The target is the HTH luxR-type domain of the monoamine regulon transcriptional regulator from Klebsiella aerogenes.

Target sequence: EDDLPAILTAKEREIVGMVREGASNKLIARQLDISLSTVKTHLRNIFAKTEVVNRTELVSRTWMPA

Starting minibinder: SSEAAREILRLLEELLGRIEVIEKAMREGKSAAEVQRLMEEARRVLHEIIRLLKASRVSERIERRFRRVRNMLFSAVLDHEDAVAAQ

Here is the predicted structure of the unmutated complex.
Amino acid sequence: EDDLPAILTAKEREIVGMVREGASNKLIARQLDISLSTVKTHLRNIFAKTEVVNRTELVSRTWMPA
Amino acid sequence: SSEAAREILRLLEELLGRIEVIEKAMREGKSAAEVQRLMEEARRVLHEIIRLLKASRVSERIERRFRRVRNMLFSAVLDHEDAVAAQ
């Protein structure tokens, strides 16, 4: 189930899903086998594309389901 | 318009100053609540800039500066969220 904007890449959608389930950035890094710095780079791009400024906004936002 | 561009530049300078205050508060170990309050103030400035950018065309130079400053705020927010999660 994916209500996220089409502008997000597949990786970005995966990360948003984990954020919505309450995963910390460190847990996301561990689960995806990437650095914390890389996770933060993805989150900055996600924030820009979705026009939010923090995780709380990202979690509270919904978009139309596909 | 040149009036919108001037207002956006003014707000970008204000946002930069607020980011510096946030970064200093984090370095000085201010409480999570104090840092969050400062971030909320910065967020309001960022959203005003976005509103103006949607209503007006501005130069690529101003767009690039906006993206740089925005990314500075995002980085500060993400660093703070990591610090709070570790506590």

All structures and binding outcomes here are computed predictions, not measurements.

Q: Binder L78, on helix 3, rests against target K40, L43 and F47. Nearby, binder D79 forms a salt bridge with K40, and binder E81 lies against target R55, hydrogen-bonding to its backbone. Is the predicted effect of L78->V/D79->N/E81->Y on affinity positive, negative, or null?

A: Strongly negative, and the variant cannot be placed reliably on the target. It shortens a hydrophobic side chain and removes two negative charges, any of which could contribute. The starting design remains the current lead.

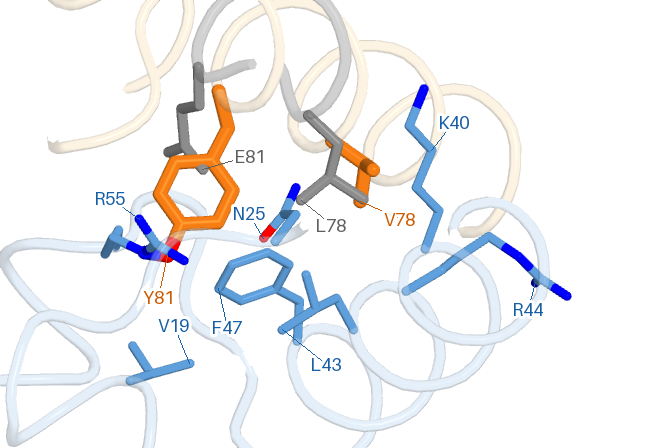
L78->V and E81->Y, with old side chains in gray, new ones in orange, and target residues including K40, L43, F47 and R55 in blue. The close-ups each come from a single predicted structure, whose polar contacts are dashed; some don't hold up in repeat predictions, and the text doesn't count them.

Q: Binder S75 hydrogen-bonds to target R44, binder V77 touches target N54, and binder L78 sits against target K40, L43 and F47. Is predicted binding preserved in the S75->Y/V77->I/L78->A variant?

A: No, it's greatly reduced, with no dependable bound arrangement. Alanine probably leaves much of the leucine's space empty, though the other swaps may share the blame. None is kept.

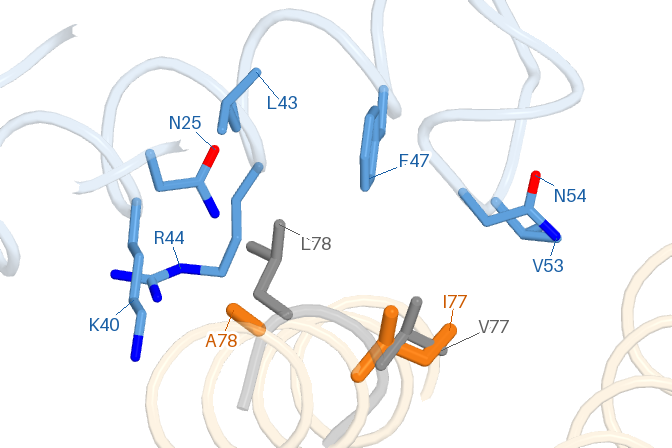
L78->A and V77->I, overlaid on the earlier design's pose, near target K40, L43, F47 and N54.

Q: Binder K54, on helix 2, pairs its charge with target E51, while binder V77 and E81 meet target N54 and R55, respectively. How does modelled binding shift, if at all, with K54->F/V77->F/E81->Q?

A: It shifts sharply downward, and the new contacts are too uncertain to read. Losing the salt bridge, crowding target N54 and neutralizing the glutamate are all plausible causes. The starting design stays.

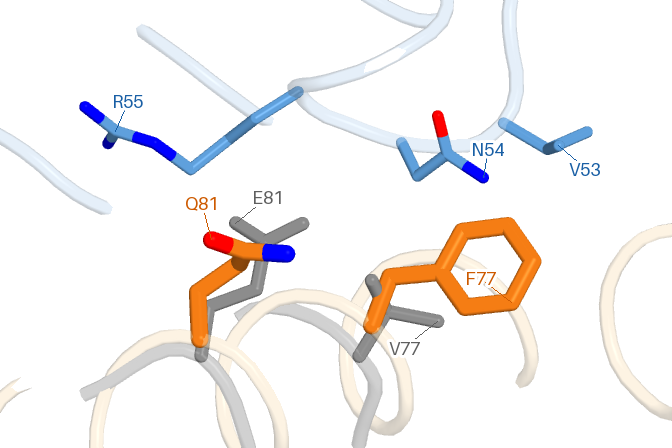
E81->Q and V77->F beside target V53, N54 and R55.

Q: Binder L46, on helix 2, only grazes target V53. What is the expected binding outcome of L46->F?

A: Probably improved binding. The phenylalanine settles against V53, suggesting that its larger ring covers hydrophobic surface the leucine could hardly reach. The gain comes even though binder R43 loses its salt bridge with target E57. This variant becomes the current lead.

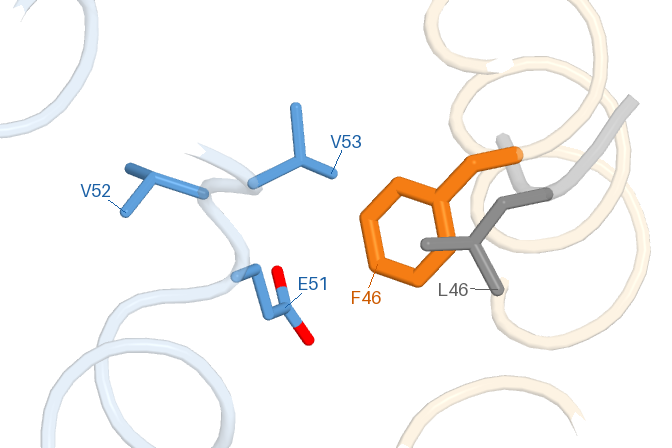
L46->F beside target E51, V52 and V53.

Q: Binder F46 now leans on target V53, binder I50 brushes target E51, and binder L78 still meets target K40, L43 and F47. If the binder carried F46->L/I50->F/L78->F, would its predicted binding get stronger?

A: No, it would weaken greatly, and no trustworthy complex emerges. This trial undoes the helpful swap at 46 and adds rigid rings that may not fit elsewhere, but those effects can't be separated. F46 stays.

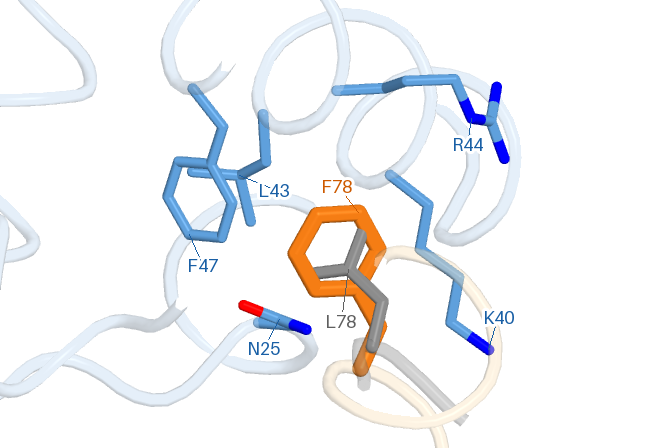
L78->F among target K40, L43, R44 and F47.

Q: Binder L78 offers a purely nonpolar side chain to target K40, L43 and F47. Is the computed effect of L78->N on affinity positive, negative, or null?

A: Strongly negative. This swap alone leaves the binder without a convincing position on the target. Asparagine branches much like leucine but is polar, and burying an amide against L43 and F47 would likely cost hydrogen bonds to water with little in return. The current lead holds.

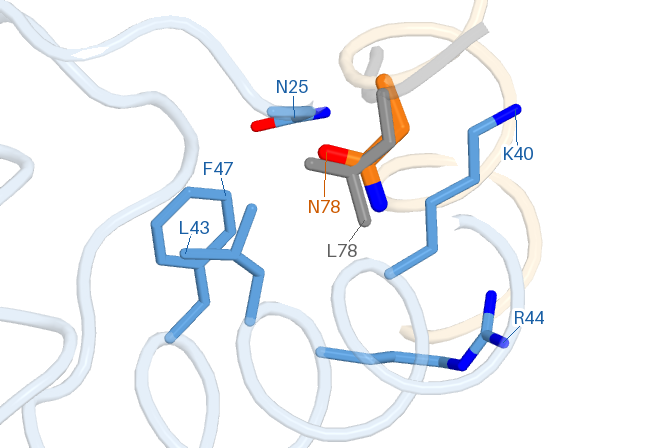
L78->N among target N25, K40, L43 and F47.

Q: Binder L78, with those same target neighbors, is branched, whereas methionine is unbranched and longer. Is modelled binding preserved in the L78->M variant?

A: No, it's reduced. Methionine keeps the leucine's partners and also reaches target R44, which gains a hydrogen bond from binder S75. However, binder D79 loses its salt bridge to target K40, and binder D82 its hydrogen bond to target N25. Shape seems to matter here as well as hydrophobicity, so leucine stays.

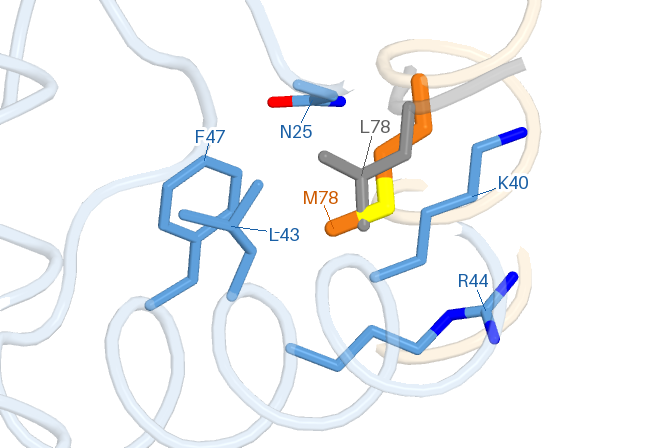
L78->M with target N25, K40, L43, R44 and F47.

Q: Binder E40, on helix 2, has no lasting contact with the target. On helix 3, binder R70 touches target A48, and binder V77 touches target N54. Which way, if any, does predicted binding shift with E40->D/R70->H/V77->A?

A: Far downward, with no reliable picture of the interface. The shorter side chains at 70 and 77 may give up useful packing, and aspartate favors helices less than glutamate does. The cause is unresolved, and the swaps are dropped.

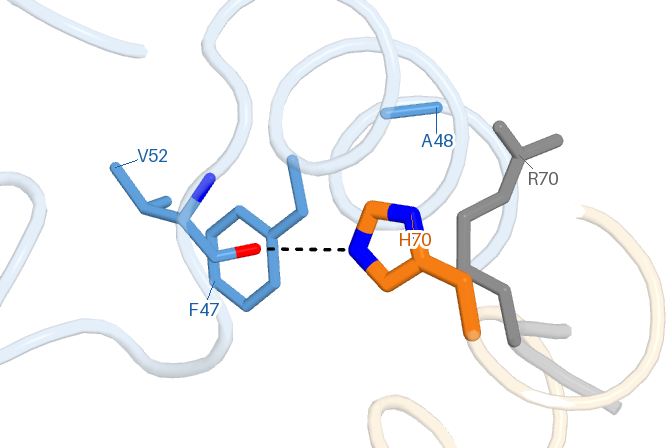
R70->H near target F47, A48 and V52.

Q: On helix 3, binder N71 skims target R44, binder F74 nestles among target R44, F47, A48 and V53, and binder E81 holds the backbone of target R55. What is the expected binding outcome of N71->W/F74->Y/E81->T?

A: Probably much diminished binding. The tryptophan lies against R44, and the tyrosine keeps the old ring's contacts while hydrogen-bonding to the backbone of target F47 and V52. Binder R43 and S75 also regain their polar links to target E57 and R44.

But the threonine scarcely reaches target N25 and R55, and binder D82 loses its bond to N25. Those losses, or the cost of burying a hydroxyl, may outweigh the additions. The current lead is unchanged.

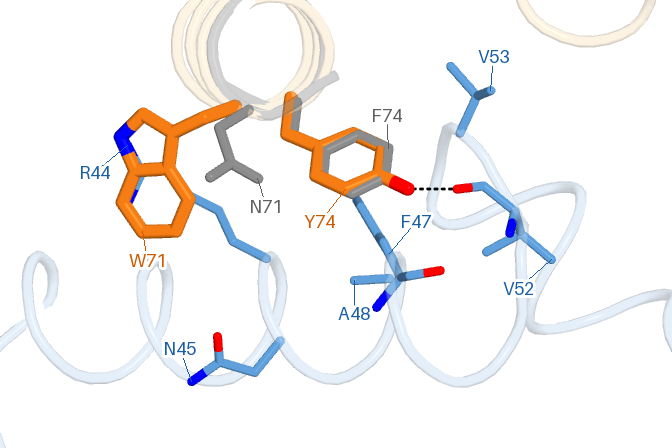
F74->Y and N71->W near target R44, F47, A48, V52 and V53.

Q: The ring of binder F74 spans target R44, F47, A48 and V53. If the binder carried only F74->Q, would its modelled binding get stronger?

A: No, it would weaken substantially. Glutamine still touches R44 and F47 and hydrogen-bonds to the backbone of target V52, but it lets go of A48 and V53. Binder I50 also closes in on target E51. These additions apparently can't replace a broad nonpolar ring, so F74 stays.

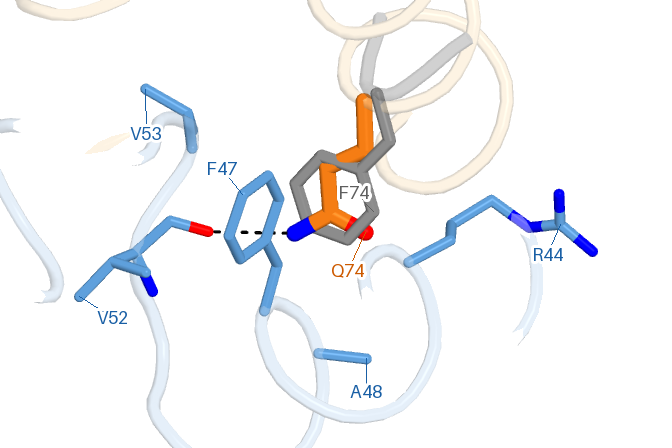
F74->Q among target R44, F47, A48, V52 and V53.

Q: Binder E3 sits on helix 1 and makes no consistent contact with the target. Is the predicted effect of E3->R on affinity positive, negative, or null?

A: Essentially null. Arginine finds no steady partner either, so the charge reversal is probably too remote to matter. It isn't carried forward.

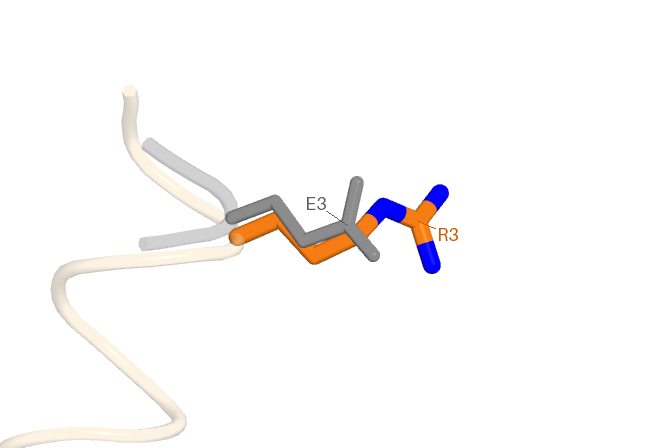
E3->R, with no target residue close enough to draw.

Q: Binder R43, on helix 2, rests on target V53. Binder F74 covers target R44, F47, A48 and V53, and binder S75 only brushes R44 in the current lead. Is predicted binding preserved with R43->Y/F74->M/S75->W?

A: No, it's heavily reduced. The tyrosine keeps V53 and adds packing and a hydrogen bond with target N54, while the tryptophan lies across target K40 and R44. The methionine, however, loses V53. That echoes the glutamine result at 74, although this trial can't single out one swap. All are discarded.

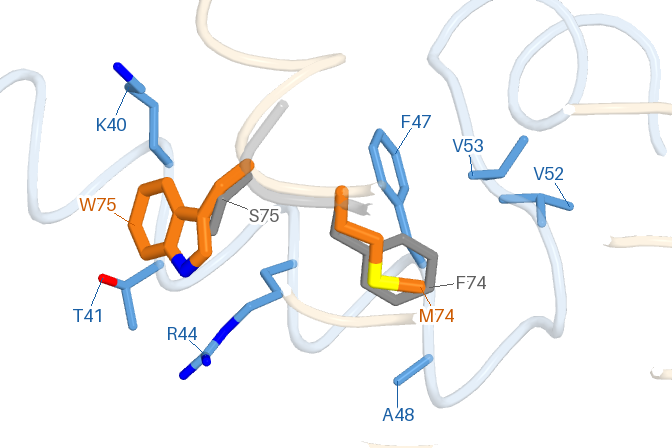
F74->M and S75->W near target K40, R44, F47, A48 and V53.

Q: Binder E81 lies along target R55 and hydrogen-bonds to its backbone. How does computed binding shift, if at all, with E81->M?

A: It shifts steeply downward, and the binder's placement becomes uncertain. Methionine has similar reach but lacks the carboxylate, which suggests that the hydrogen bond, the negative charge near an arginine, or both are important. The glutamate stays.

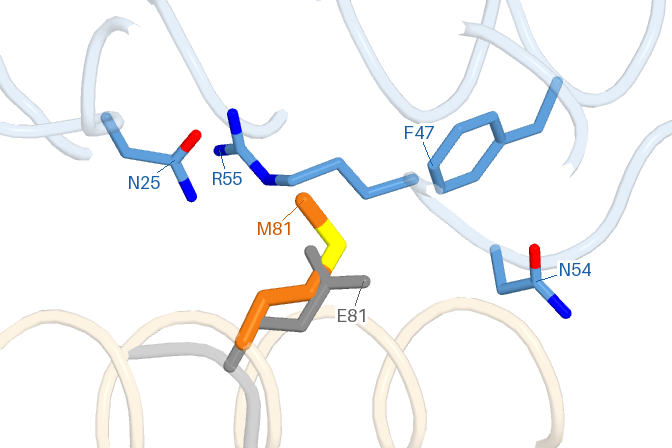
E81->M beside target N25, F47, N54 and R55.

Q: Binder N71 makes only glancing contact with target R44. What is the expected binding outcome of N71->Q?

A: Probably improved binding. Glutamine sits against R44, likely because its extra methylene adds reach while keeping a polar tip suited to an arginine. Tryptophan also reached R44, but its companion swaps obscure its own effect. Q71 joins F46 in the current lead.

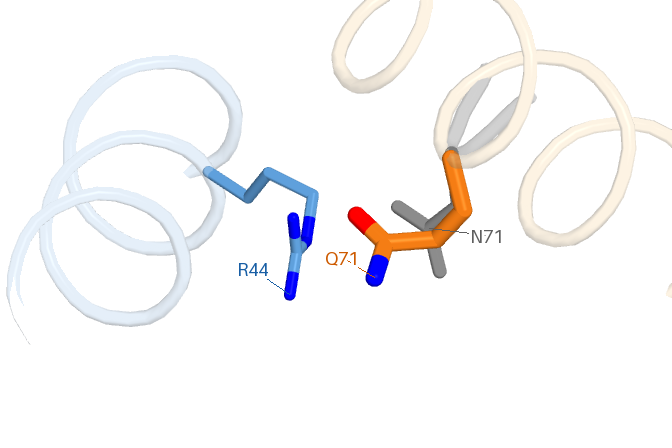
N71->Q next to target R44.

Q: On helix 2, binder M39 and E48 have no stable target contacts, while binder K54 forms a salt bridge with target E51. If the binder carried M39->A/E48->A/K54->H, would its predicted binding get stronger?

A: Yes, it would. Histidine hydrogen-bonds to E51, and neither alanine engages the target. Binder I50 now presses against E51, while binder L78 gives up a contact with target R44. The histidine may let helix 2 sit more snugly, or the alanines may stabilize that helix, but no swap can be credited alone. All three enter the current lead.

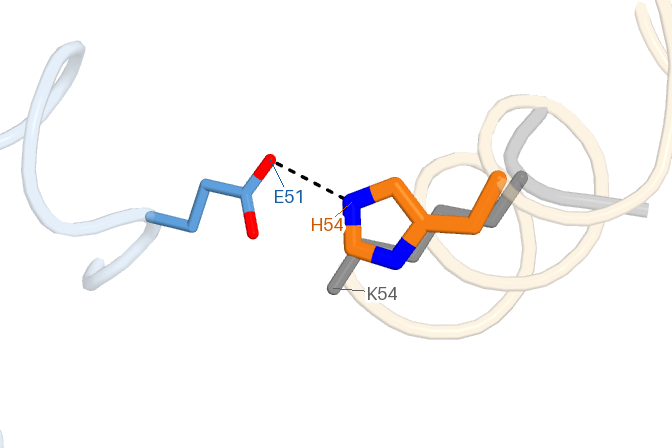
K54->H next to target E51.

Q: Binder I50, on helix 2, lies against target E51. Is the modelled effect of I50->L on affinity positive, negative, or null?

A: About null. Leucine makes the same contact, so this spot seems to accept either branching pattern. The current lead keeps its isoleucine.

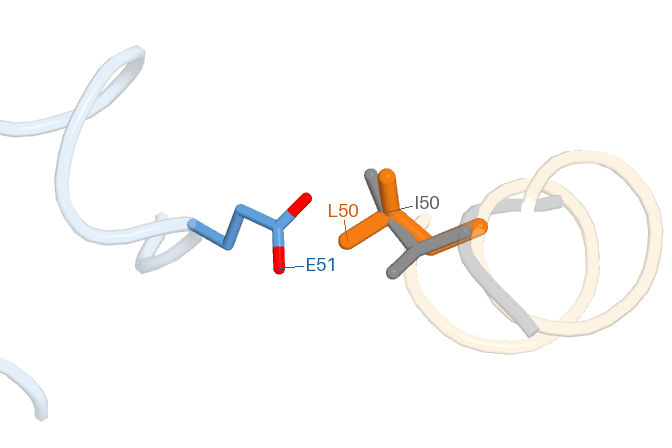
I50->L next to target E51.

The best design overall carries M39->A/L46->F/E48->A/K54->H/N71->Q and is predicted to bind far better than the starting design, with a confidently modelled interface.

Final sequence: SSEAAREILRLLEELLGRIEVIEKAMREGKSAAEVQRLAEEARRVFHAIIRLLHASRVSERIERRFRRVRQMLFSAVLDHEDAVAAQ

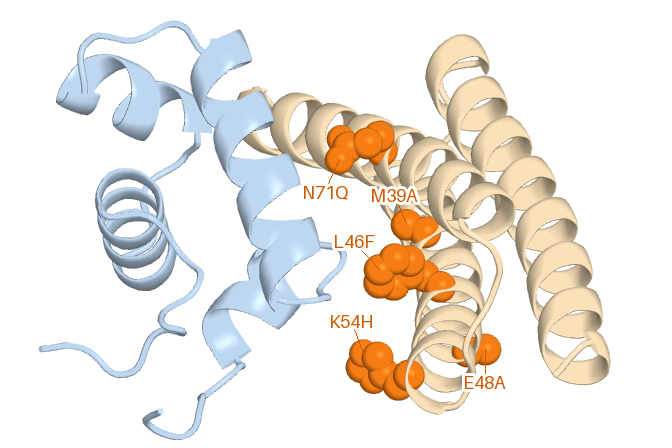
The whole final complex, with the target in pale blue, the binder in pale orange, and side chains that differ from the start as orange spheres.

For this target, the predictions favor a hydrophobic center on binder helix 3: phenylalanine at 74, spanning target R44, F47, A48 and V53, and leucine at 78, against target K40, L43 and F47. Acidic residues border that center. Binder E81, which meets target R55, has the clearest support. Binder D79 and D82 pair with target K40, and D82 also bonds to target N25, though neither is tested alone.

Around the center, the predictions favor a little more reach where contact is marginal: phenylalanine at binder 46 for target V53, and glutamine at binder 71, which hydrogen-bonds to target R44 in the final model. Facing target E51, binder 50 accepts isoleucine or leucine, while histidine at binder 54 is supported only together with the alanines at 39 and 48.

The predictions argue against polar amides at binder 74 or 78, methionine at 78, and removing the carboxylate at 81. Every trial that alters one of these positions lowers predicted binding, even when new contacts appear, so the favored route is to keep them and refine the surrounding positions.